The target was large ribosomal subunit protein uL29 from Terrabacteria group bacterium ANGP1.

Target sequence: MSAGDLRELGMSDLAKRLEEAREELFNLRLQRASGKLLNPARVVLVRRTVARLLTVLRERAAGTAEPAGGRP

Starting nanobody, numbered sequentially along the chain: EVQLVESGGGLVQAGGSLRLSCAASGFTVSSNIMTWYRQAPGKEREWVAAIGTGGNTYYADSVKGRFTISRDNSKNTVYLQMNSLKPEDTAVYYCNVLIIYSDTDYETYWGQGTQVTVSS

A model of the two together, with the target as the first chain:
């Protein structure tokens, strides 16, 4: 998901997605430690998703971007 | 050490008002994203309201027009003014901070919560 797509989300949706991405990274790290990680590329993708979420959250918090459609 | 201490909860009749406070230490409230969550018994924690570094405020649909998030930077404190309270607002209310250090480094911290009970 691109940063542009994330900018369409409201604040509550961004916070929820960040929590979900954090949980996925934790689970992927457990899978790797136990030798059960089937898709290592997923770690990279989720880390990129976290980075994009943090970028959008910083922008929203500073008031530099608002979601389309006026969602929270 | 980061700490968040909620206060101001209590028992109130439907239609009444309460103001919650979240006193912060170990970080500056105006430099971070501050959020109120709530959790009713047997339910998942629910996002309620947030205030950003620029002072922008955001609300869940269920509380818009009734709740107001604000802050007092001289007291390093965030508030939640809750008006027109309903029994469904009954929950433990938690203060939360999201501290973003970089594109890949962030932390979240929670207070202990304060109970709000709205009787019909």
């Amino acid at each position: 998901m691109s940063a542009g797509d994330l900018r369409e989300l409201g604040m509550s949706d961004l916070a929820k997605r960040l929590e979900e991405a954090r949980e996925e990274l934790f689970n992927l790290r457990l899978q790797r430690a136990s030798g059960k990680l089937l898709n290592p590329a997923r770690v990279v993708l989720v880390r990129r998703t976290v980075a994009r979420l943090l970028t959008v959250l910083r922008e929203r918090a500073a008031g530099t971007a608002e979601p389309a459609g006026g969602r929270p | 050490e980061v700490q968040l201490v909620e206060s101001g909860g209590g028992l109130v009749q439907a239609g009444g008002s309460l103001r919650l406070s979240c006193a912060a230490s170990g970080f500056t409230v105006s430099s971070n994203i501050m959020t109120w969550y709530r959790q009713a018994p047997g339910k998942e924690r629910e996002w309620v309201a947030a205030i950003g570094t620029g002072g922008n405020t955001y609300y869940a649909d269920s509380v818009k027009g009734r709740f107001t998030i604000s802050r007092d930077n001289s007291k390093n404190t965030v508030y939640l003014q809750m008006n027109s309270l309903k029994p469904e607002d009954t929950a433990v209310y938690y203060c939360n901070v999201l501290i973003i250090y970089s594109d890949t480094d962030y932390e979240t911290y929670w207070g202990q919560g304060t109970q709000v009970t709205v009787s019909s």

All structures and binding effects described here were predicted by computer, and none was measured in a laboratory.

The first mutant, Y58R+Y59N+I100M, had much weaker predicted binding than the starting design. In the starting nanobody, Tyr58 of CDR2 lay against the target's Met11 and Arg60 and hydrogen-bonded to the Arg60 backbone. Ile100 of CDR3 rested on the target's Leu54 and Arg58, while Tyr59 had no lasting contact. The mutant could not be placed reliably, though an arginine beside Arg60 may have been repelled.

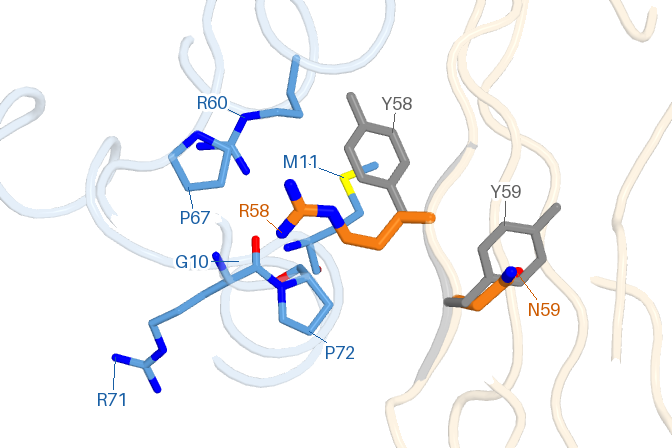
Y58R and Y59N overlaid on the earlier pose near target Met11 and Arg60, with old side chains gray, new ones orange and target residues blue. Throughout, dashed lines are the polar contacts of just the one model drawn; some don't hold up in repeat predictions, and the text doesn't count them.

I33L+G52S+Y58V also weakened predicted binding greatly. The binder's Ile33, in CDR1, had met the target's Leu57 and Ala61, and Gly52 had just grazed Ala61. No dependable pose emerged, but valine was plausibly too short to replace the ring at position 58.

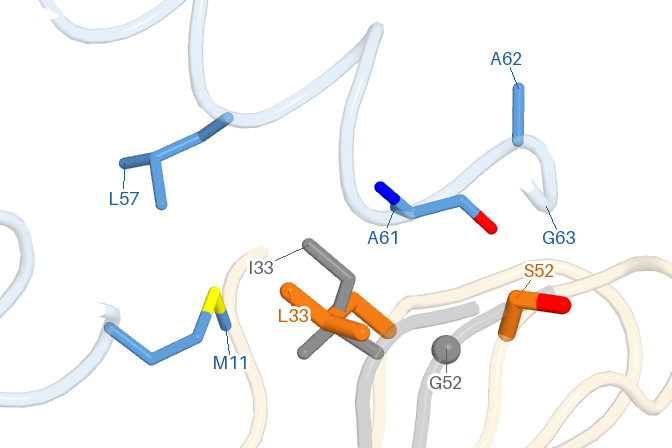
I33L and G52S near target Met11, Leu57 and Ala61.

With T53M+N56Q+T104M, predicted binding was about unchanged. In CDR2, Met53 kept the main-chain hydrogen bond to the target's Ala61, trading threonine's other bonds to Ala61 and Ala62 for packing against them and Arg58. Gln56 bonded to the backbone of target Gly63, whereas Asn56 had bonded to that of Arg60. In CDR3, Thr104 had only brushed Leu54, but Met104 reached Arg47 and Ala51. Gains and losses may have cancelled, and the starting design remained the incumbent, the best so far.

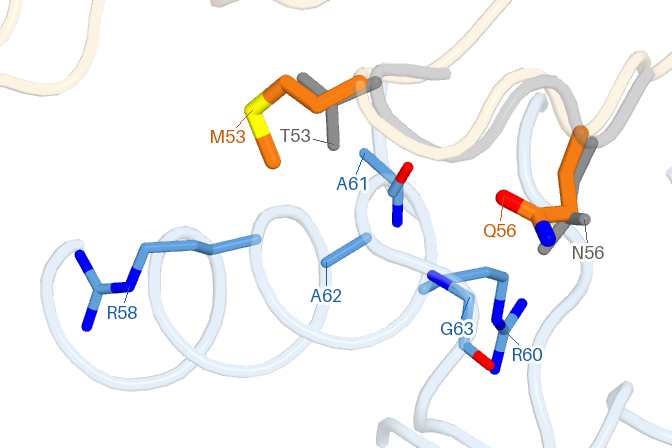
T53M and N56Q beside target Arg58 and Arg60 through Gly63.

Predicted binding was far weaker for Y58P+Y59L+L98A, which gave no trustworthy pose. It removed the binder's ring from Met11 and Arg60 and shortened CDR3's Leu98, which had leaned on the target's Leu18. Either loss of nonpolar surface could have mattered, as could a proline in the strand.

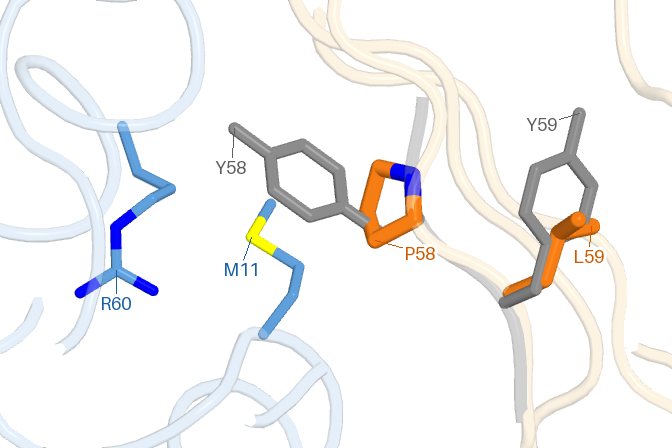
Y58P and Y59L overlaid on the earlier pose, with target Met11 and Arg60.

G54P+Y59K+I100L gave weaker predicted binding. The main chain of the binder's Gly54 had hydrogen-bonded to that of target Ala61, and proline lacks the amide hydrogen for donating such a bond. Leucine also altered the shape facing Leu54 and Arg58. With the pose uncertain, the causes could not be separated.

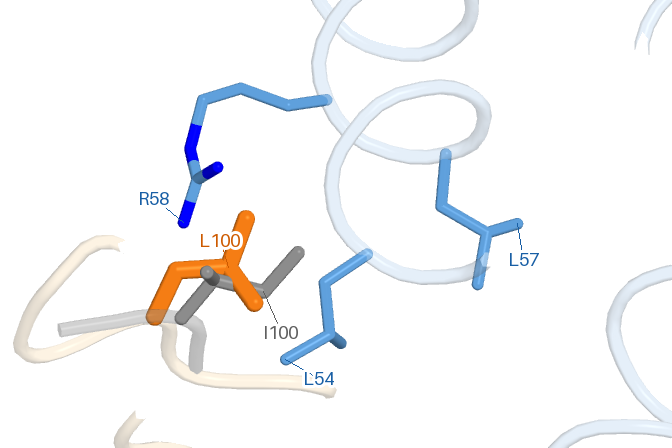
I100L with target Leu54, Leu57 and Arg58.

For I33T+Y58F+Y106F, predicted binding was much weaker, again without a credible pose. Threonine put a smaller, polar side chain where Ile33 had met Leu57 and Ala61. Both tyrosines lost their hydroxyls, including CDR3's Tyr106, which had covered the target's Leu18, Arg22, Val50 and Leu54. This mutant alone could not say which mutation was responsible.

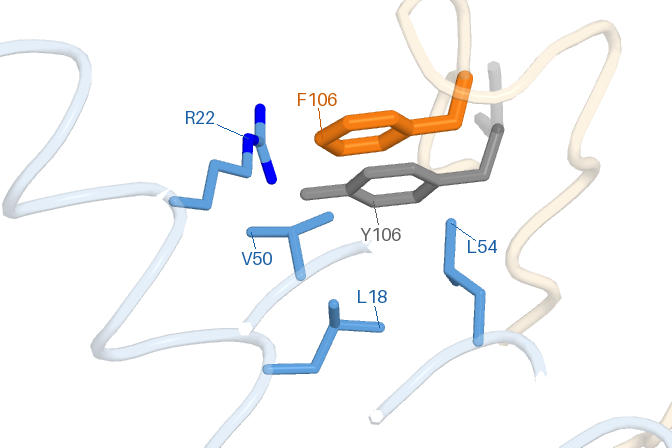
Y106F overlaid on the earlier pose among target Leu18, Arg22, Val50 and Leu54.

T53L+S102E+D103N left predicted binding weaker than the incumbent's. It removed the binder's Thr53 hydroxyl beside Ala61 and Ala62, added a charge where Ser102 had skimmed Leu54, and neutralized Asp103, the salt-bridge partner of target Arg58. The new contacts could not be established.

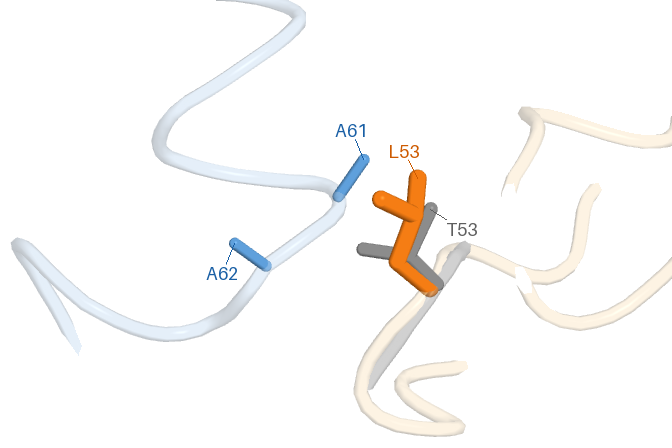
T53L next to target Ala61 and Ala62.

The mutant T53L+N56Y+Y106L had far weaker predicted binding and no settled position on the target. A bulky ring replaced the asparagine that had bonded to the Arg60 backbone. Leucine at binder position 106 may also have covered less of the patch around Leu18 and Val50 than an aromatic ring did.

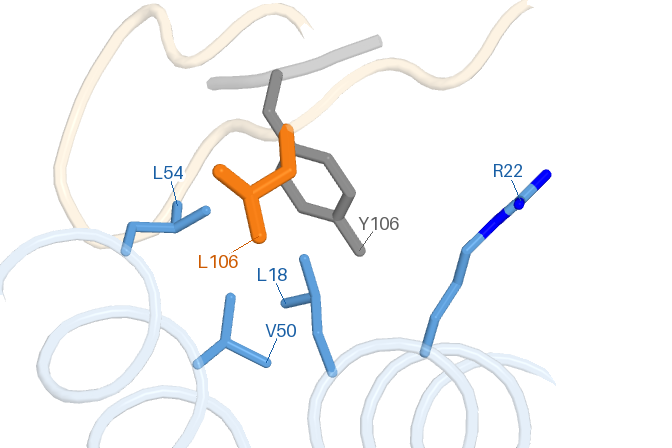
Y106L overlaid on the earlier pose, facing target Leu18, Arg22, Val50 and Leu54.

Y58F alone made predicted binding much stronger, and this mutant became the incumbent. The binder's Phe58 still lay against Met11 and Arg60, although the hydrogen bond to the Arg60 backbone was gone. The site apparently suited a plain ring, perhaps because that bond did not repay the cost of taking the hydroxyl out of water. Y58F was therefore unlikely to have caused the decline in I33T+Y58F+Y106F by itself.

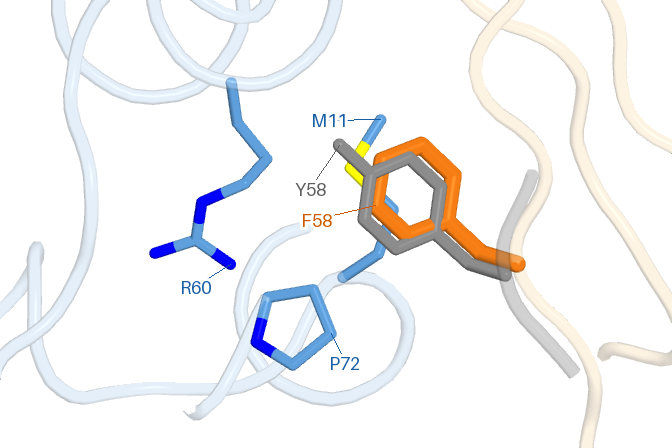
Y58F with target Met11, Arg60 and Pro72.

T53N made no appreciable difference to predicted binding and was not kept. The binder's Asn53 held the main-chain bond to Ala61 and rested against that residue, while threonine's additional bonds to Ala61 and Ala62 disappeared. Those extra bonds seemed dispensable.

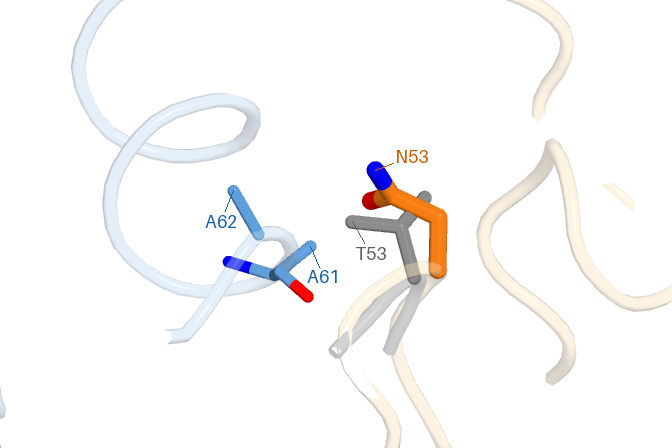
T53N beside target Ala61 and Ala62.

Predicted binding became much weaker with G54D. The binder's Asp54 touched Ala62, but the main-chain bond from Gly54 to Ala61 was lost. Glycine adopts backbone angles that other residues find costly, so the loop may have needed it to fit the end of the target's helix. Acidic charge may also have been unwelcome near the helix's carbonyls.

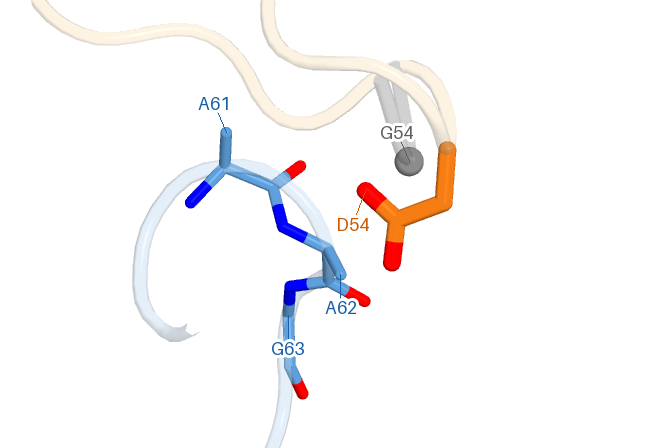
G54D near target Ala61, Ala62 and Gly63.

I33L+S102G+D103K strengthened predicted binding and took over as the incumbent. In the preceding incumbent, Ile33 had touched Met11, Leu57 and Ala61, and Leu33 retained Met11 and Ala61. Gly102, like serine, only grazed Leu54. Lys103 gave up the salt bridge to Arg58 and settled against Ala51, while the binder's unchanged Thr104 gained a hydrogen bond to Arg47 and contact with Ala51. CDR3 may have found a better seat on the helix, but no single mutation could be credited.

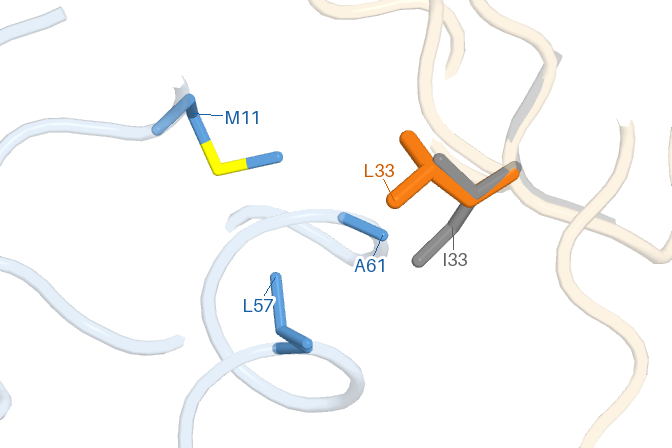
I33L with target Met11, Leu57 and Ala61.

G54W+G102I+K103I was far weaker in predicted binding and could not be positioned with confidence. Tryptophan replaced the glycine bonded to Ala61, and branched side chains entered CDR3 near Leu54 and Ala51. Given the result for G54D, losing the binder's Gly54 was a likely contributor.

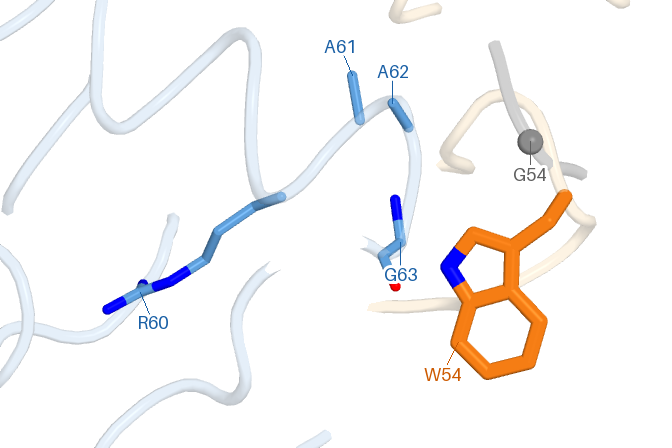
G54W beside target Arg60 through Gly63.

Stronger predicted binding came with S31A+T53N+Y106F, and all its mutations passed into a new incumbent. Position 31 in CDR1 had no persistent target contact before or after. Asn53 kept the main-chain bond to Ala61, dropped threonine's additional bond there and lay against Ala62. Phe106 covered the same Leu18, Arg22, Val50 and Leu54 as tyrosine had. Elsewhere, the binder's Thr104 lost its bond to Arg47 and its Glu107 lost a salt bridge to Arg22. A less polar ring might have suited this largely hydrophobic patch, but Y106F was not tested alone and the contacts did not explain the gain.

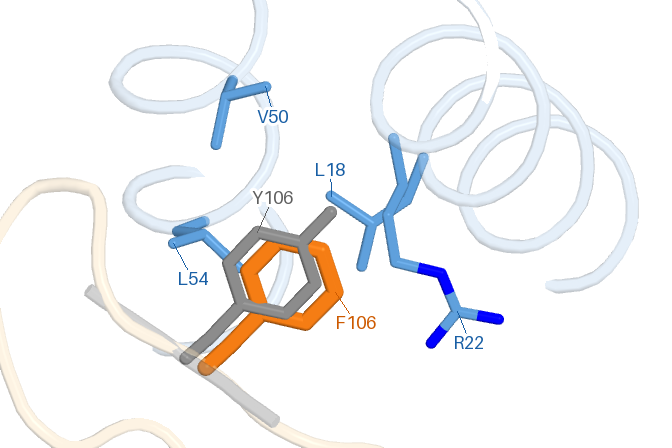
Y106F against target Leu18, Arg22, Val50 and Leu54.

After N53D, predicted binding stayed about level, and Asn53 was retained. The binder's Asp53 preserved the main-chain bond to Ala61 and hydrogen-bonded to the backbone of Ala62, which asparagine had simply touched. The salt bridge from Glu107 to target Arg22 also returned, yet these polar additions brought no evident benefit.

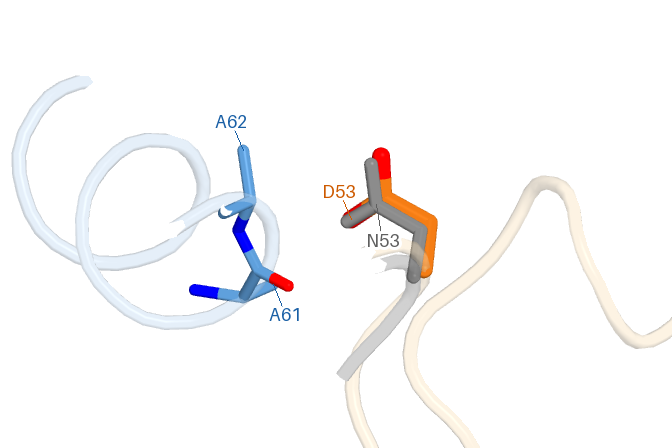
N53D with target Ala61 and Ala62.

G54L resulted in weaker predicted binding. Like aspartate, leucine at this binder position reached Ala62 and lost the main-chain bond to Ala61. Since an uncharged side chain also did harm, charge alone was unlikely to explain the preference for glycine.

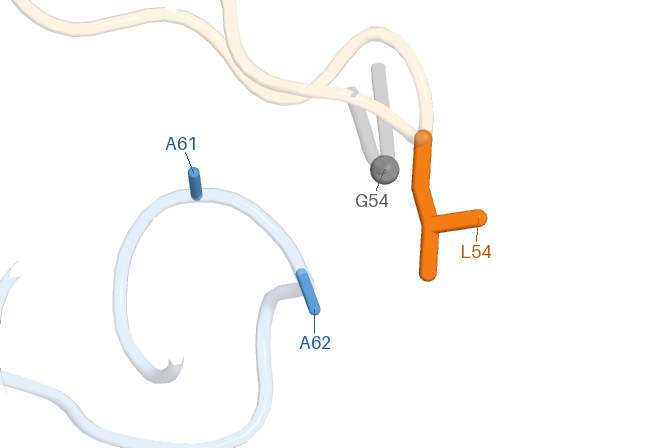
G54L next to target Ala61 and Ala62.

With N53G+F58Y+G102R, predicted binding was much weaker. The binder's Gly53 kept the bond to Ala61 but no longer met Ala62. Tyr58 regained its hydrogen bond to the Arg60 backbone and stayed on Met11 and Arg60, but lacked the contact Phe58 had with target Pro72. Arg102 only brushed Leu54 and Arg58, and Thr104 bonded to Arg47 again. Reversing the favorable Y58F probably contributed, though the other mutations could have too.

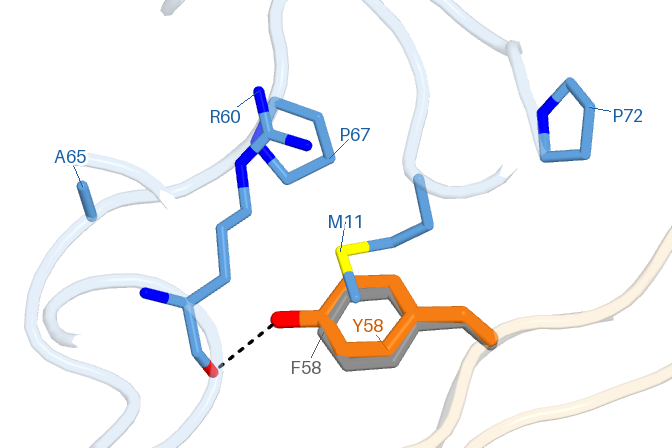
F58Y among target Met11, Arg60 and Pro72.

G52F+G54Y+N56G made predicted binding far weaker and yielded no reliable pose. Large rings replaced the binder's glycines next to Ala61, and the asparagine bonded to the Arg60 backbone was removed. The loop presumably could no longer fit closely around the helix end.

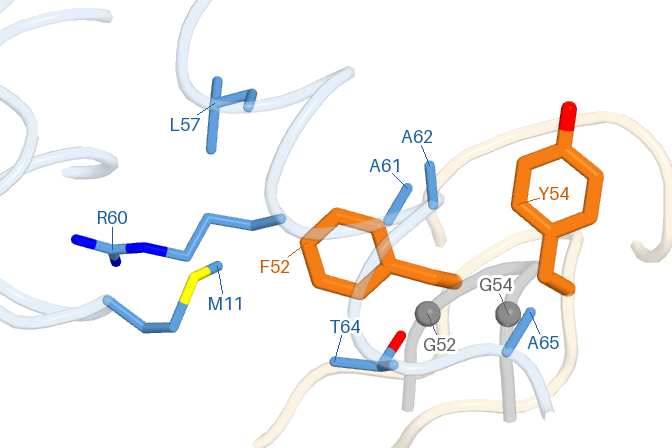
G54Y and G52F near target Leu57, Arg60, Ala61 and Ala62.

L33I+G54T+N56D had much weaker predicted binding than the incumbent. The binder's Ile33 touched Leu57 and Ala61, where leucine had touched Met11 and Ala61. Asp56 lost the bond to the Arg60 backbone and hardly reached that residue, consistent with a carboxylate being unable to donate a hydrogen bond. Thr54 kept the main-chain bond to Ala61, added another bond there and contacted Ala62. Preserving that main-chain bond was thus not enough to protect this combination.

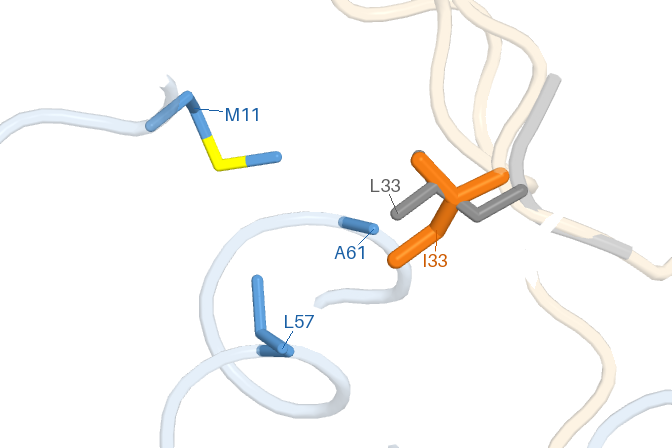
L33I with target Met11, Leu57 and Ala61.

The best design overall carried S31A+I33L+T53N+Y58F+S102G+D103K+Y106F. Its predicted binding was far stronger than that of the starting nanobody, and its interface was modelled with confidence.

Final sequence: EVQLVESGGGLVQAGGSLRLSCAASGFTVSANLMTWYRQAPGKEREWVAAIGNGGNTFYADSVKGRFTISRDNSKNTVYLQMNSLKPEDTAVYYCNVLIIYGKTDFETYWGQGTQVTVSS

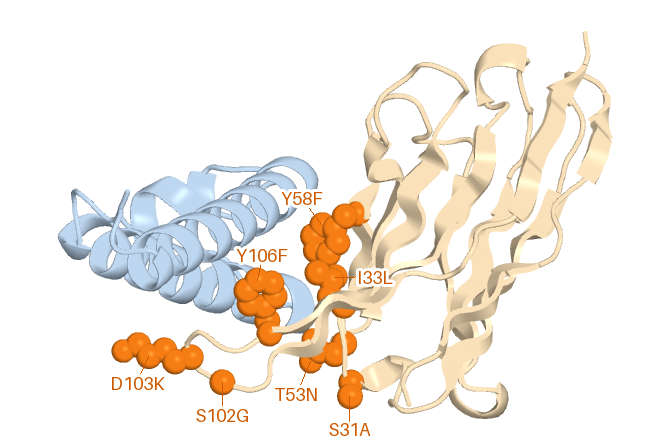
The final complex, with the target pale blue, the binder pale orange and side chains that differ from the start shown as orange spheres.

The predictions favored a largely nonpolar grip on the target's helices. The clearest preference was for phenylalanine over tyrosine at binder position 58, against Met11, Arg60 and Pro72. Nearby, Leu33 met Met11 and Ala61, and framework Trp47, which was never varied, met Met11 and Ser12. In CDR3, Leu98 covered Leu18 and Leu57, Ile100 covered Leu54 and Arg58, and Phe106 spanned Leu18, Arg22, Val50 and Leu54. Lys103 and Thr104 lay against Ala51, and Thr108 hydrogen-bonded to Arg22.

At the helix end, the predictions favored CDR2 bonding to the target's backbone, with binder positions 53 and 54 meeting Ala61 and Asn56 meeting Arg60. Position 54 called for glycine, since every mutant that replaced it had weaker predicted binding. Position 53 accepted threonine, asparagine or aspartate about equally.

The changes to avoid were any side chain at 54 and a return to tyrosine at 58. Nonaromatic residues at 58 or 106, threonine at 33 and replacements for Leu98 or Ile100 also looked unfavorable, though they were seen only in combinations. Extra hydrogen bonds and salt bridges were a poor guide, as each gain in predicted binding came despite the loss of at least one.